The target is a zinc finger DksA/TraR C4-type domain-containing protein from Rhodospirillaceae.

Target sequence: MCTEPDYNFFLRLLQEQKVQLQELIDNVRDNARPVELDQTKVGRLSRMDAMQSQAMAKETQRRRKTDITRIDAAIKRIKDADYGFCCVCDELIPKKRLEFDPATTTCVQCAQTHARPN

Starting antibody Fv, numbered sequentially along each chain: VH: QVQLVQSGAEVKETGESLNISCKVSGNSSSFFWISWVRQMPGNGLEWMGRIYSGIDYINYRPSFQGHVTISADKSTSTAYLQWRSLKASDTAMYYCARTWQDFGGSGGGLIELDIWGQGTMVTVSS VL: EIVMTQSPLTLPVTPGAPASISCRSSQSLLLEDGIHALDWYLQKPGQSPQLLIYLASNRFSGVPDRFSGSGSGTDFTLKISRVEAEDVGVYYCMQSLEGYDFGQGTRLEIK

Co-folded model of the target and the binder:
């Protein structure tokens, strides 16, 4: 019943995702410039809020770059005819799970029992 | 701004062929799914199949496989639902609906059937 | 095919009162940690269906905040905190994990 993934379709999804993530990385970098802190007027709590916002923006950018790396690895798996298999149990990953996250390497059951991802 | 505009109502006889259309307008992303959903008179919703607009990748509900044909014309941004030989039981409202992928958004960005066409009423008399 | 069962099938509600619609699937709809392939639609009289909630708990753009979705695994709930006249119609849940299956619908009526 389950067939191997249509890698032309999933290659298209991965490429689209990469383009959108790269655009977000570029735009957030421009929008994430350091907040100017007026140290003569602003109390310690206001400075802490600004630094927390900056830290969240940096973490978001880190996650996006990690996602780019995952996408590149998935594209390579398609190229190597290795795409769509769970790296733990070797069964085909369900199509909807790949549609939702084309860079995933595990079925949902192995992801739940294997421990938290990095 | 994205709209799905379907072709007009059809009154047909058993055995005739039919092709109804769903045009995507508003110049959105070039990559999305179009699904076809049937609603028989007085009944609920039933998914029939879908096509990915960027390539000829089609999935059917098994009960509809071989009974209808789903296709698309990329140059006109139009999806089609086609019967070779209509039956009285094909009398229904037919909707098209878009599935949109926001690859840059949070949570994977797959939003199922987010925009619907206005529907095409198909009446098949014996 | 995943069987989707809604209850109640008809829900008469006094204006301003809360409403709750249950949707149960014949198998887990878990797609990823904390994410379920379950959506909610409203079909108002004479209109096409419209998306309300996607992935069990996310309100679609333009949907009033009185609508909320929750649930996990096989049990899901749509809640309306204060029903208004414009909320009349048939509510459907839909699974999209394996194919696409709608529930039977719940007709919300003002009494």
């Amino acid at each position: 019943m389950c067939t191997e993934p249509d890698y032309n379709f999933f290659l298209r999804l991965l490429q689209e995702q990469k383009v959108q993530l790269q655009e977000l990385i570029d735009n957030v970098r421009d929008n994430a410039r350091p907040v100017e802190l007026d140290q003569t007027k602003v109390g310690r709590l206001s400075r802490m809020d600004a630094m927390q916002s900056q830290a969240m923006a940096k973490e978001t950018q880190r996650r996006r770059k990690t996602d780019i790396t995952r996408i590149d690895a998935a594209i390579k798996r398609i190229k190597d005819a290795d795409y769509g298999f769970c790296c733990v149990c070797d069964e085909l990953i369900p199509k909807k799970r790949l549609e939702f996250d084309p860079a995933t390497t595990t079925c949902v059951q192995c992801a739940q029992t294997h421990a938290r991802p990095n | 701004q994205v709209q799905l505009v379907q072709s007009g109502a059809e009154v047909k006889e058993t055995g005739e062929s039919l092709n109804i259309s769903c045009k995507v307008s508003g110049n959105s992303s070039s990559f999305f799914w179009i699904s076809w959903v049937r609603q028989m008179p007085g009944n609920g919703l039933e998914w029939m199949g879908r096509i990915y607009s960027g390539i000829d990748y089609i999935n059917y509900r098994p009960s509809f496989q071989g009974h209808v044909t789903i296709s698309a014309d990329k140059s006109t941004s139009t999806a089609y639902l086609q019967w070779r030989s209509l039956k009285a039981s094909d009398t229904a409202m037919y909707y098209c609906a878009r599935t949109w992928q926001d690859f840059g958004g949070s949570g994977g960005g797959l939003i199922e059937l987010d925009i619907w066409g206005q529907g095409t009423m198909v009446t098949v008399s014996s | 095919e995943i069987v989707m069962t809604q209850s109640p099938l008809t829900l008469p509600v006094t204006p301003g009162a809360p409403a709750s619609i249950s949707c149960r699937s014949s198998q887990s709809l878990l797609l990823e940690d904390g994410i379920h392939a379950l959506d909610w639609y409203l079909q108002k009289p004479g209109q096409s269906p419209q998306l309300l909630i996607y992935l069990a708990s996310n309100r679609f753009s333009g949907v009033p905040d009185r609508f909320s979705g929750s649930g996990s695994g096989t049990d899901f709930t749509l809640k309306i905190s204060r029903v208004e006249a414009e909320d009349v119609g048939v509510y459907y849940c839909m699974q999209s994990l394996e194919g696409y299956d709608f529930g039977q619908g719940t007709r919300l009526e003002i009494k």

All structures and binding outcomes described here are computed rather than measured.

## Step 1: VH 110 and VL 97

VH Leu110→Ile and VL Leu97→Trp leave predicted target engagement comparable to that of the starting design. The isoleucine keeps leucine's contact with target Phe100 and adds Glu99. VL Leu97 only grazes target Lys96, whereas the larger tryptophan rests against Pro94. These gains may be offset, since VL Leu31 loses its packing against target Arg97 and VL Tyr100 its hydrogen bond to target Lys96. The starting design remains the parent sequence.

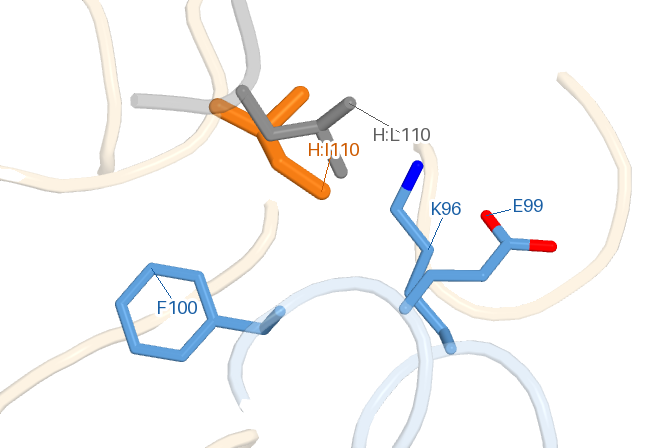
VH Leu110→Ile beside target Lys96, Glu99 and Phe100, with the old side chain gray, the new one orange and target residues blue. The close-ups each come from a single predicted structure, whose polar contacts are dashed; only those that persist from model to model count as bonds in the text.

## Step 2: VH 104 and VL 97

After VH Gly104→Ser and VL Leu97→Phe, modelled binding is reduced. The glycine's backbone hydrogen bond to target Gln20 disappears, neither new residue finds a stable partner, and the antibody sits differently. Glycine may permit a loop shape that serine disfavors, though the step does not separate the swaps. Both are discarded.

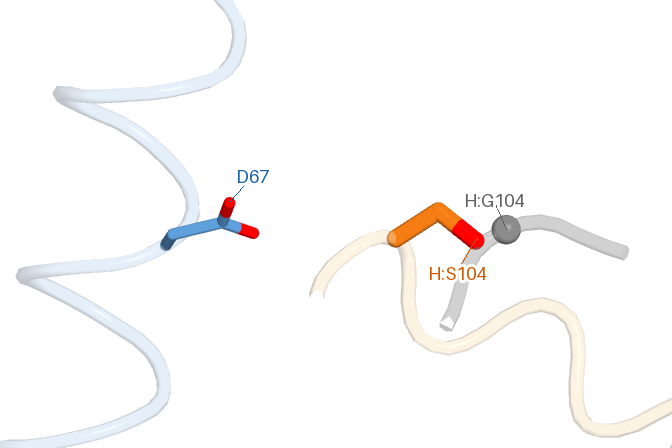
VH Gly104→Ser near target Asp67, with the old binder laid onto the new pose.

## Step 3: VH 54 and VH 101

With VH Gly54→Ser and VH Gln101→Tyr installed, the antibody is predicted to be a superior binder. Where glycine only brushes target Arg12, serine hydrogen-bonds to it through the backbone and also bonds to target Glu16. The tyrosine, like the glutamine, hydrogen-bonds to target Glu99, but also lies against Leu13. Added polar pairing and nonpolar cover could both contribute, and the variant becomes the parent sequence.

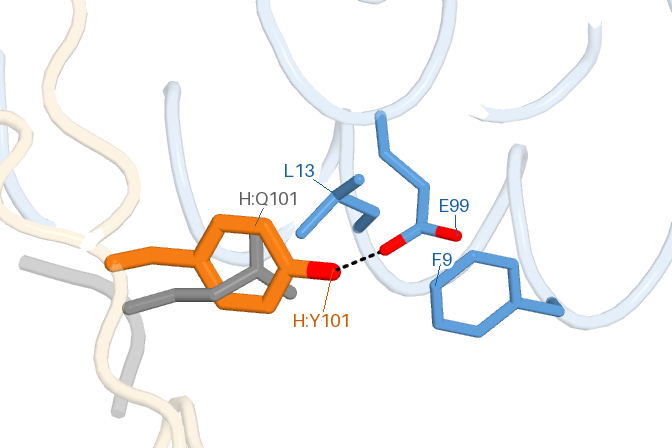
VH Gln101→Tyr with target Phe9, Leu13 and Glu99.

## Step 4: VH 31 and VL 96

The variant carrying VH Phe31→Asn and VL Ser96→Trp is expected to bind about as tightly as the parent sequence. Asparagine retains the phenylalanine's contact with target Glu16 but loses Gln20, while tryptophan turns a marginal contact with target Lys96 into a firm one. Loss and gain may cancel, and neither swap is kept.

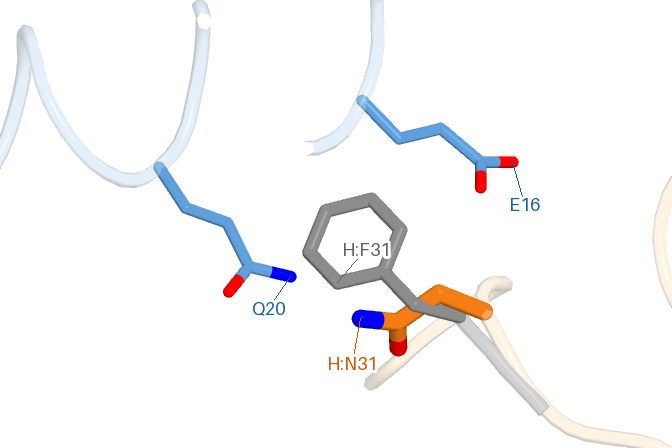
VH Phe31→Asn with target Glu16 and Gln20.

## Step 5: VH 52 and VH 54

The computed effect of VH Tyr52→Arg and VH Ser54→Tyr is a large drop in target engagement. In the parent sequence, VH Tyr52 lies against target Phe9, and both original residues hydrogen-bond to target Glu16. The variant cannot be placed reliably, so its contacts are unknown. Disruption of this closely fitted patch is a plausible cause, and the swaps are dropped.

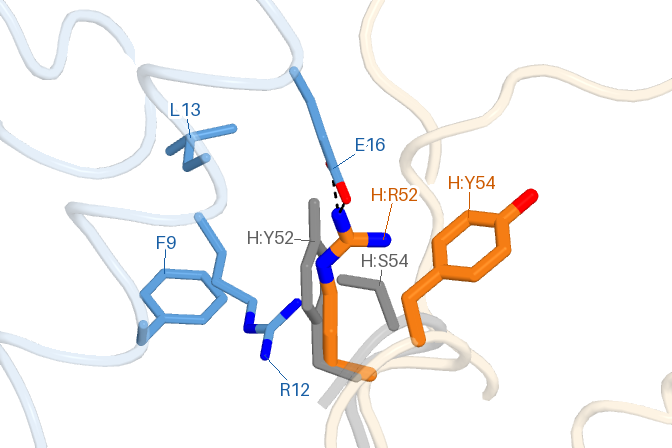
VH Tyr52→Arg and VH Ser54→Tyr with target Phe9, Arg12, Leu13 and Glu16.

## Step 6: VH 107 and VH 112

Predicted binding after VH Gly107→Leu and VH Glu112→Asp is essentially unchanged. Leucine reaches target Gln17, Leu21, Asp67 and Ile71, where glycine has no lasting contact, and the shorter acid preserves the salt bridge to target Lys96. VL Tyr100 loses its hydrogen bond to that lysine, but the contacts do not clearly explain why the added packing brings no benefit. The parent sequence stands.

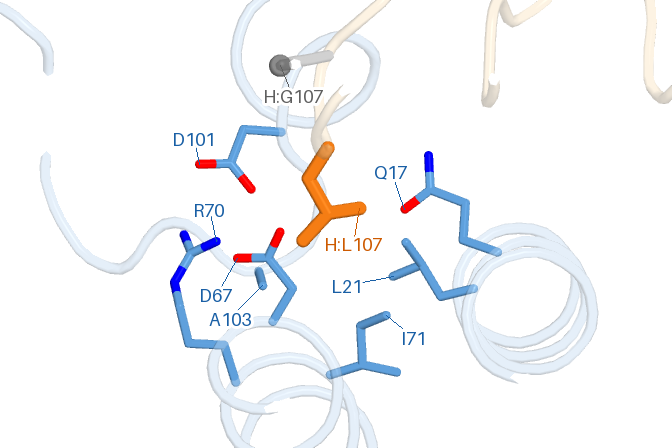
VH Gly107→Leu with target Gln17, Leu21, Asp67 and Ile71, the old binder overlaid on the new pose.

## Step 7: VH 103 and VL 31

With VH Phe103→Ile and VL Leu31→Trp in place, the model gives a far inferior binder. The phenylalanine spans target Leu13, Gln17 and Gln20, whereas isoleucine scarcely reaches Gln20 and Leu24. The leucine nestles among target Lys96, Arg97 and Phe100 and bonds through its backbone to Arg97; tryptophan keeps only the packing against Arg97. The antibody shifts, probably because well-fitted anchors are disturbed in both chains. Neither swap is carried forward.

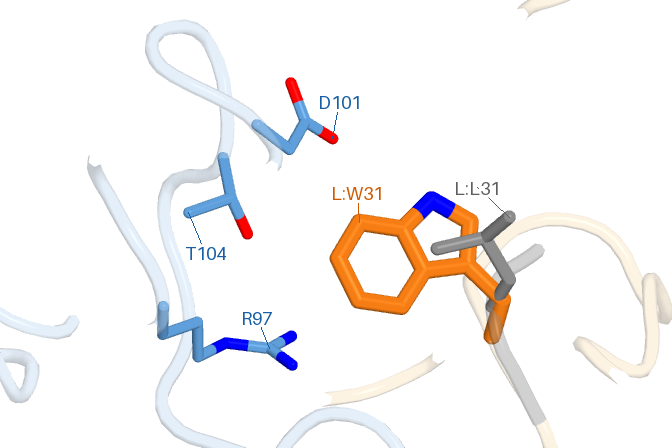
VL Leu31→Trp with target Arg97, Asp101 and Thr104, the old binder overlaid on the new pose.

## Step 8: VH 109 and VL 33

The complex with the VH Gly109→Thr and VL Asp33→Pro variant is predicted to be tighter than that of the parent sequence. Threonine just touches target Phe100, where glycine has no stable partner. The aspartate skims target Val108 and Gln112, whereas proline settles against Ala111 and Gln112. Nearby, VH Phe103 gains target Leu21. Both swaps restrict backbone motion, which may help hold the loops in shape, and both enter the parent sequence.

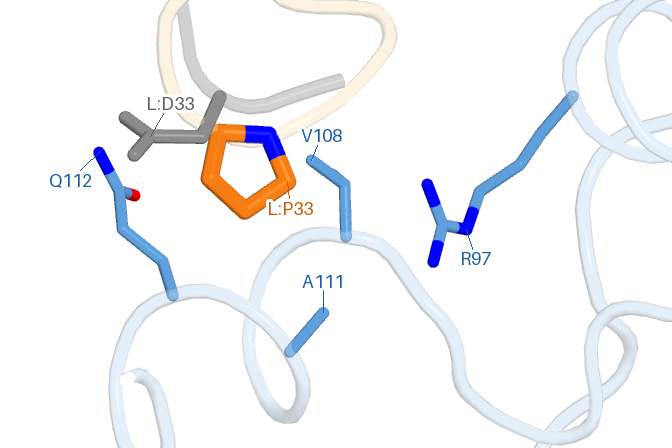
VL Asp33→Pro with target Val108, Ala111 and Gln112.

## Step 9: VH 31 and VH 52

VH Phe31→Tyr and VH Tyr52→Met reduce modelled target engagement. The new tyrosine stays on target Glu16 and trades Gln20 for Arg12 and Leu13. Methionine still covers target Phe9 but has no hydroxyl to offer Glu16, and VH Ser54 loses its bond to that glutamate too. A new bond to it from VH Ser29 apparently fails to compensate. The parent sequence is retained.

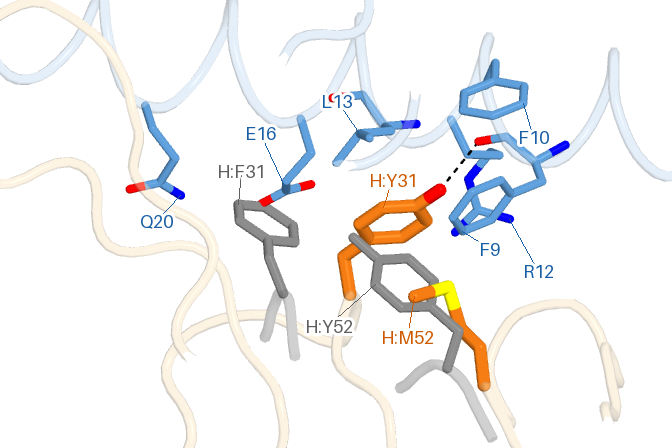
VH Phe31→Tyr and VH Tyr52→Met with target Phe9, Arg12, Leu13, Glu16 and Gln20.

## Step 10: VL 33 and VL 97

After VL Pro33→Glu and VL Leu97→Tyr, computed binding is about the same. Glutamate gives up the proline's contacts with target Ala111 and Gln112, while tyrosine replaces a faint touch on target Lys96 with packing against Pro94. Either these changes balance or the proline matters less than its contacts suggest. Neither swap is adopted.

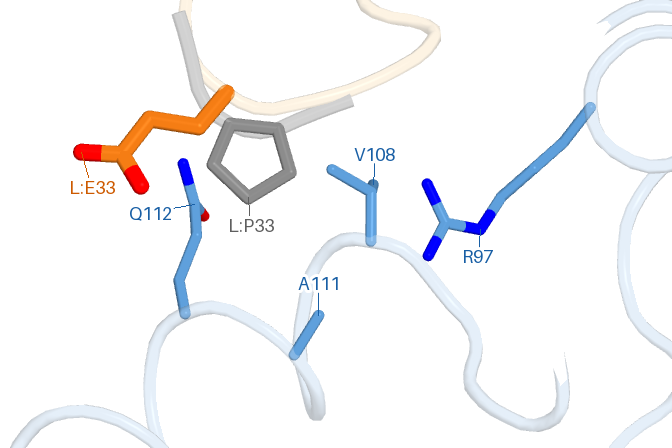
VL Pro33→Glu with target Val108, Ala111 and Gln112.

## Step 11: VH 109 and VL 35

With VH Thr109→Val and VL Ile35→Leu installed, the antibody is expected to be a roughly equivalent binder. Valine loses the threonine's slight contact with target Phe100, and leucine meets that ring as isoleucine does. Both swaps conserve size, and the threonine hydroxyl appears dispensable. The parent sequence is unchanged.

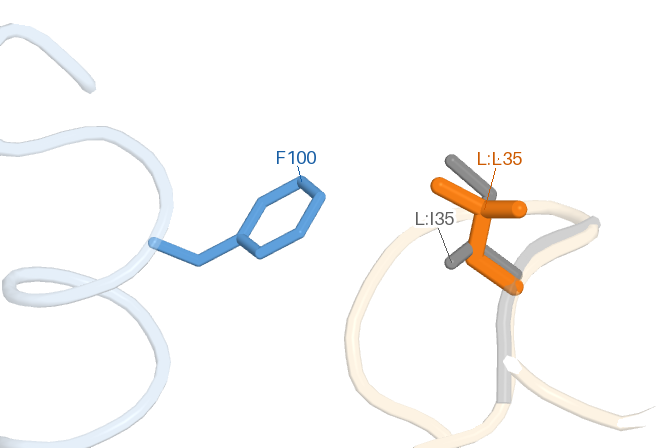
VL Ile35→Leu with target Phe100.

## Step 12: VH 57 and VL 55

The VH Tyr57→Phe and VL Leu55→Tyr variant is predicted to bind about as tightly as the parent sequence. Without its hydroxyl, the VH ring stays on target Phe9 and exchanges Asp6 for Pro5. The VL tyrosine takes over the leucine's contact with target Phe100. Both target rings remain covered, which may explain the tolerance, and the swaps are set aside.

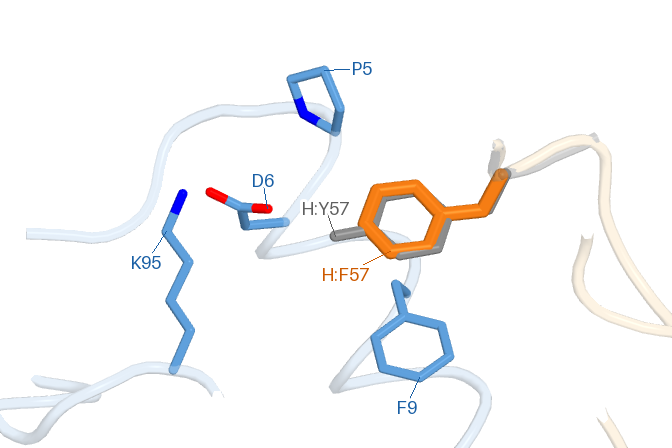
VH Tyr57→Phe with target Pro5, Asp6 and Phe9.

## Step 13: VH 103 and VL 96

VH Phe103→Met and VL Ser96→Asp have little net effect on predicted engagement. Flexible methionine keeps the ring's contacts with target Gln17, Gln20 and Leu21, losing Leu24. Aspartate forms a salt bridge and a backbone hydrogen bond with target Lys96, which serine hardly meets, but VL Tyr100 loses its bond to that lysine. The exchange seems even, and the parent sequence stays.

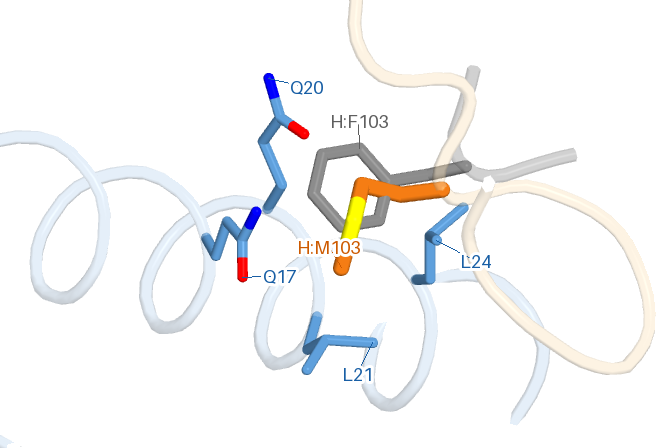
VH Phe103→Met with target Gln17, Gln20, Leu21 and Leu24.

## Step 14: VH 110 and VL 96

Binding after VH Leu110→Ile and VL Ser96→Glu is predicted to weaken. Isoleucine again adds target Glu99 to Phe100, and glutamate replaces the serine's light touch on target Lys96 with a salt bridge. Hydrogen bonds from VL Tyr100 to target Lys96 and from VH Ser106 to target Arg63 are lost. Similar losses are tolerated in earlier steps, so the contacts do not fully explain the decline. Both swaps are rejected.

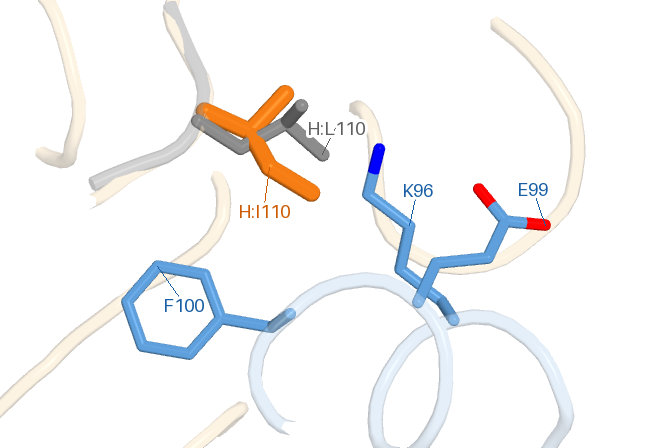
VH Leu110→Ile with target Lys96, Glu99 and Phe100.

## Step 15: VH 108 and VL 32

With VH Gly108→Ile and VL Glu32→Asp in place, the model gives a superior binder. Isoleucine lies against target Gln17 and Leu21, where glycine makes no consistent contact. Both acids touch target Phe100, but glutamate sits near the like-charged target Asp101, whereas the shorter aspartate forms a salt bridge with target Arg97. Nonpolar burial, better charge placement or both may account for the gain. This variant becomes the parent sequence.

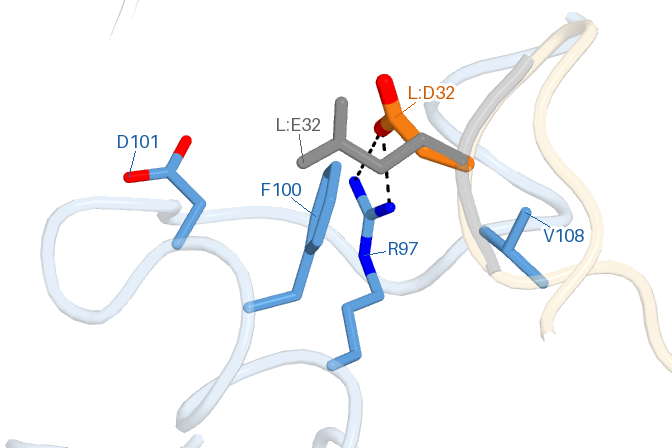
VL Glu32→Asp with target Arg97, Phe100 and Asp101.

## Step 16: VH 31 and VH 106

The complex with the VH Phe31→Leu and VH Ser106→Gly variant is computed to be about as tight as that of the parent sequence. Leucine preserves the ring's contacts with target Glu16 and Gln20 and adds Gln17, suggesting that aromaticity is optional here. Serine brushes target Arg63, and glycine only skims Thr60, Arg63 and Asp67. Neither swap is kept.

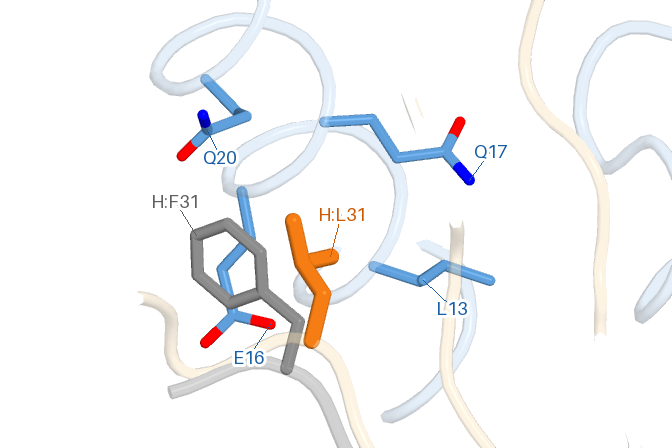
VH Phe31→Leu with target Glu16, Gln17 and Gln20.

## The resulting design

The best design is that of step 15, predicted to bind far better than the start and modelled with a confident interface. It carries Gly54→Ser, Gln101→Tyr, Gly108→Ile and Gly109→Thr in VH, and Glu32→Asp and Asp33→Pro in VL. The swaps arrive in pairs, so their individual contributions remain unresolved.

Final sequence: VH: QVQLVQSGAEVKETGESLNISCKVSGNSSSFFWISWVRQMPGNGLEWMGRIYSSIDYINYRPSFQGHVTISADKSTSTAYLQWRSLKASDTAMYYCARTWYDFGGSGITLIELDIWGQGTMVTVSS VL: EIVMTQSPLTLPVTPGAPASISCRSSQSLLLDPGIHALDWYLQKPGQSPQLLIYLASNRFSGVPDRFSGSGSGTDFTLKISRVEAEDVGVYYCMQSLEGYDFGQGTRLEIK

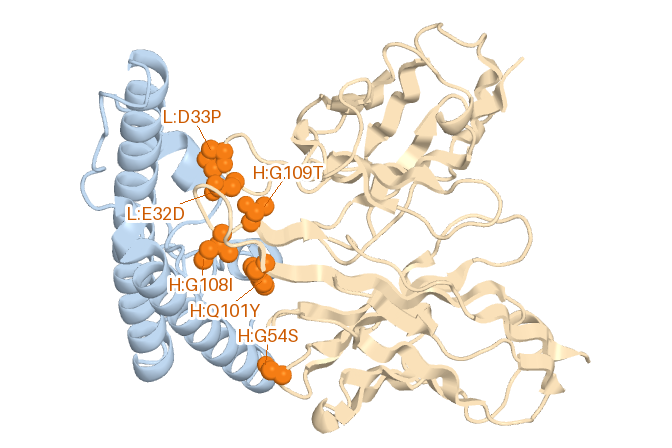
The whole final complex, with the target pale blue, the binder pale orange and side chains that differ from the start as orange spheres.

## What the target asks of a binder

Along the target helix bearing Phe9 and Glu16, the predictions favor nonpolar cover combined with hydroxyl donors. VH Trp33, Tyr52, Ile55 and Tyr57 surround target Phe9, while VH Tyr52 and Ser54 hydrogen-bond to target Glu16. VH Tyr101 links target Leu13 and Glu99. Further along, VH Phe103 and Ile108 cover target Gln17 and Leu21, with methionine apparently tolerated at VH 103.

Around target Phe100, the predictions favor medium-sized aliphatic side chains at VH 110, VL 31 and VL 35, bordered by complementary charges. VH Arg50 pairs with target Glu99, an acid at VH 112 with target Lys96, and VL Asp32 with target Arg97. Threonine or valine suits VH 109, and VL Pro33 extends the interface to target Ala111.

The predictions disfavor variants that replace VH Tyr52 or VH Gly104, and those that combine VH Ile103 with VL Trp31 or VH Ile110 with VL Glu96. Extra contacts alone are a poor guide: variants with large rings at VL 97 or a new salt bridge from VL 96 show no predicted gain.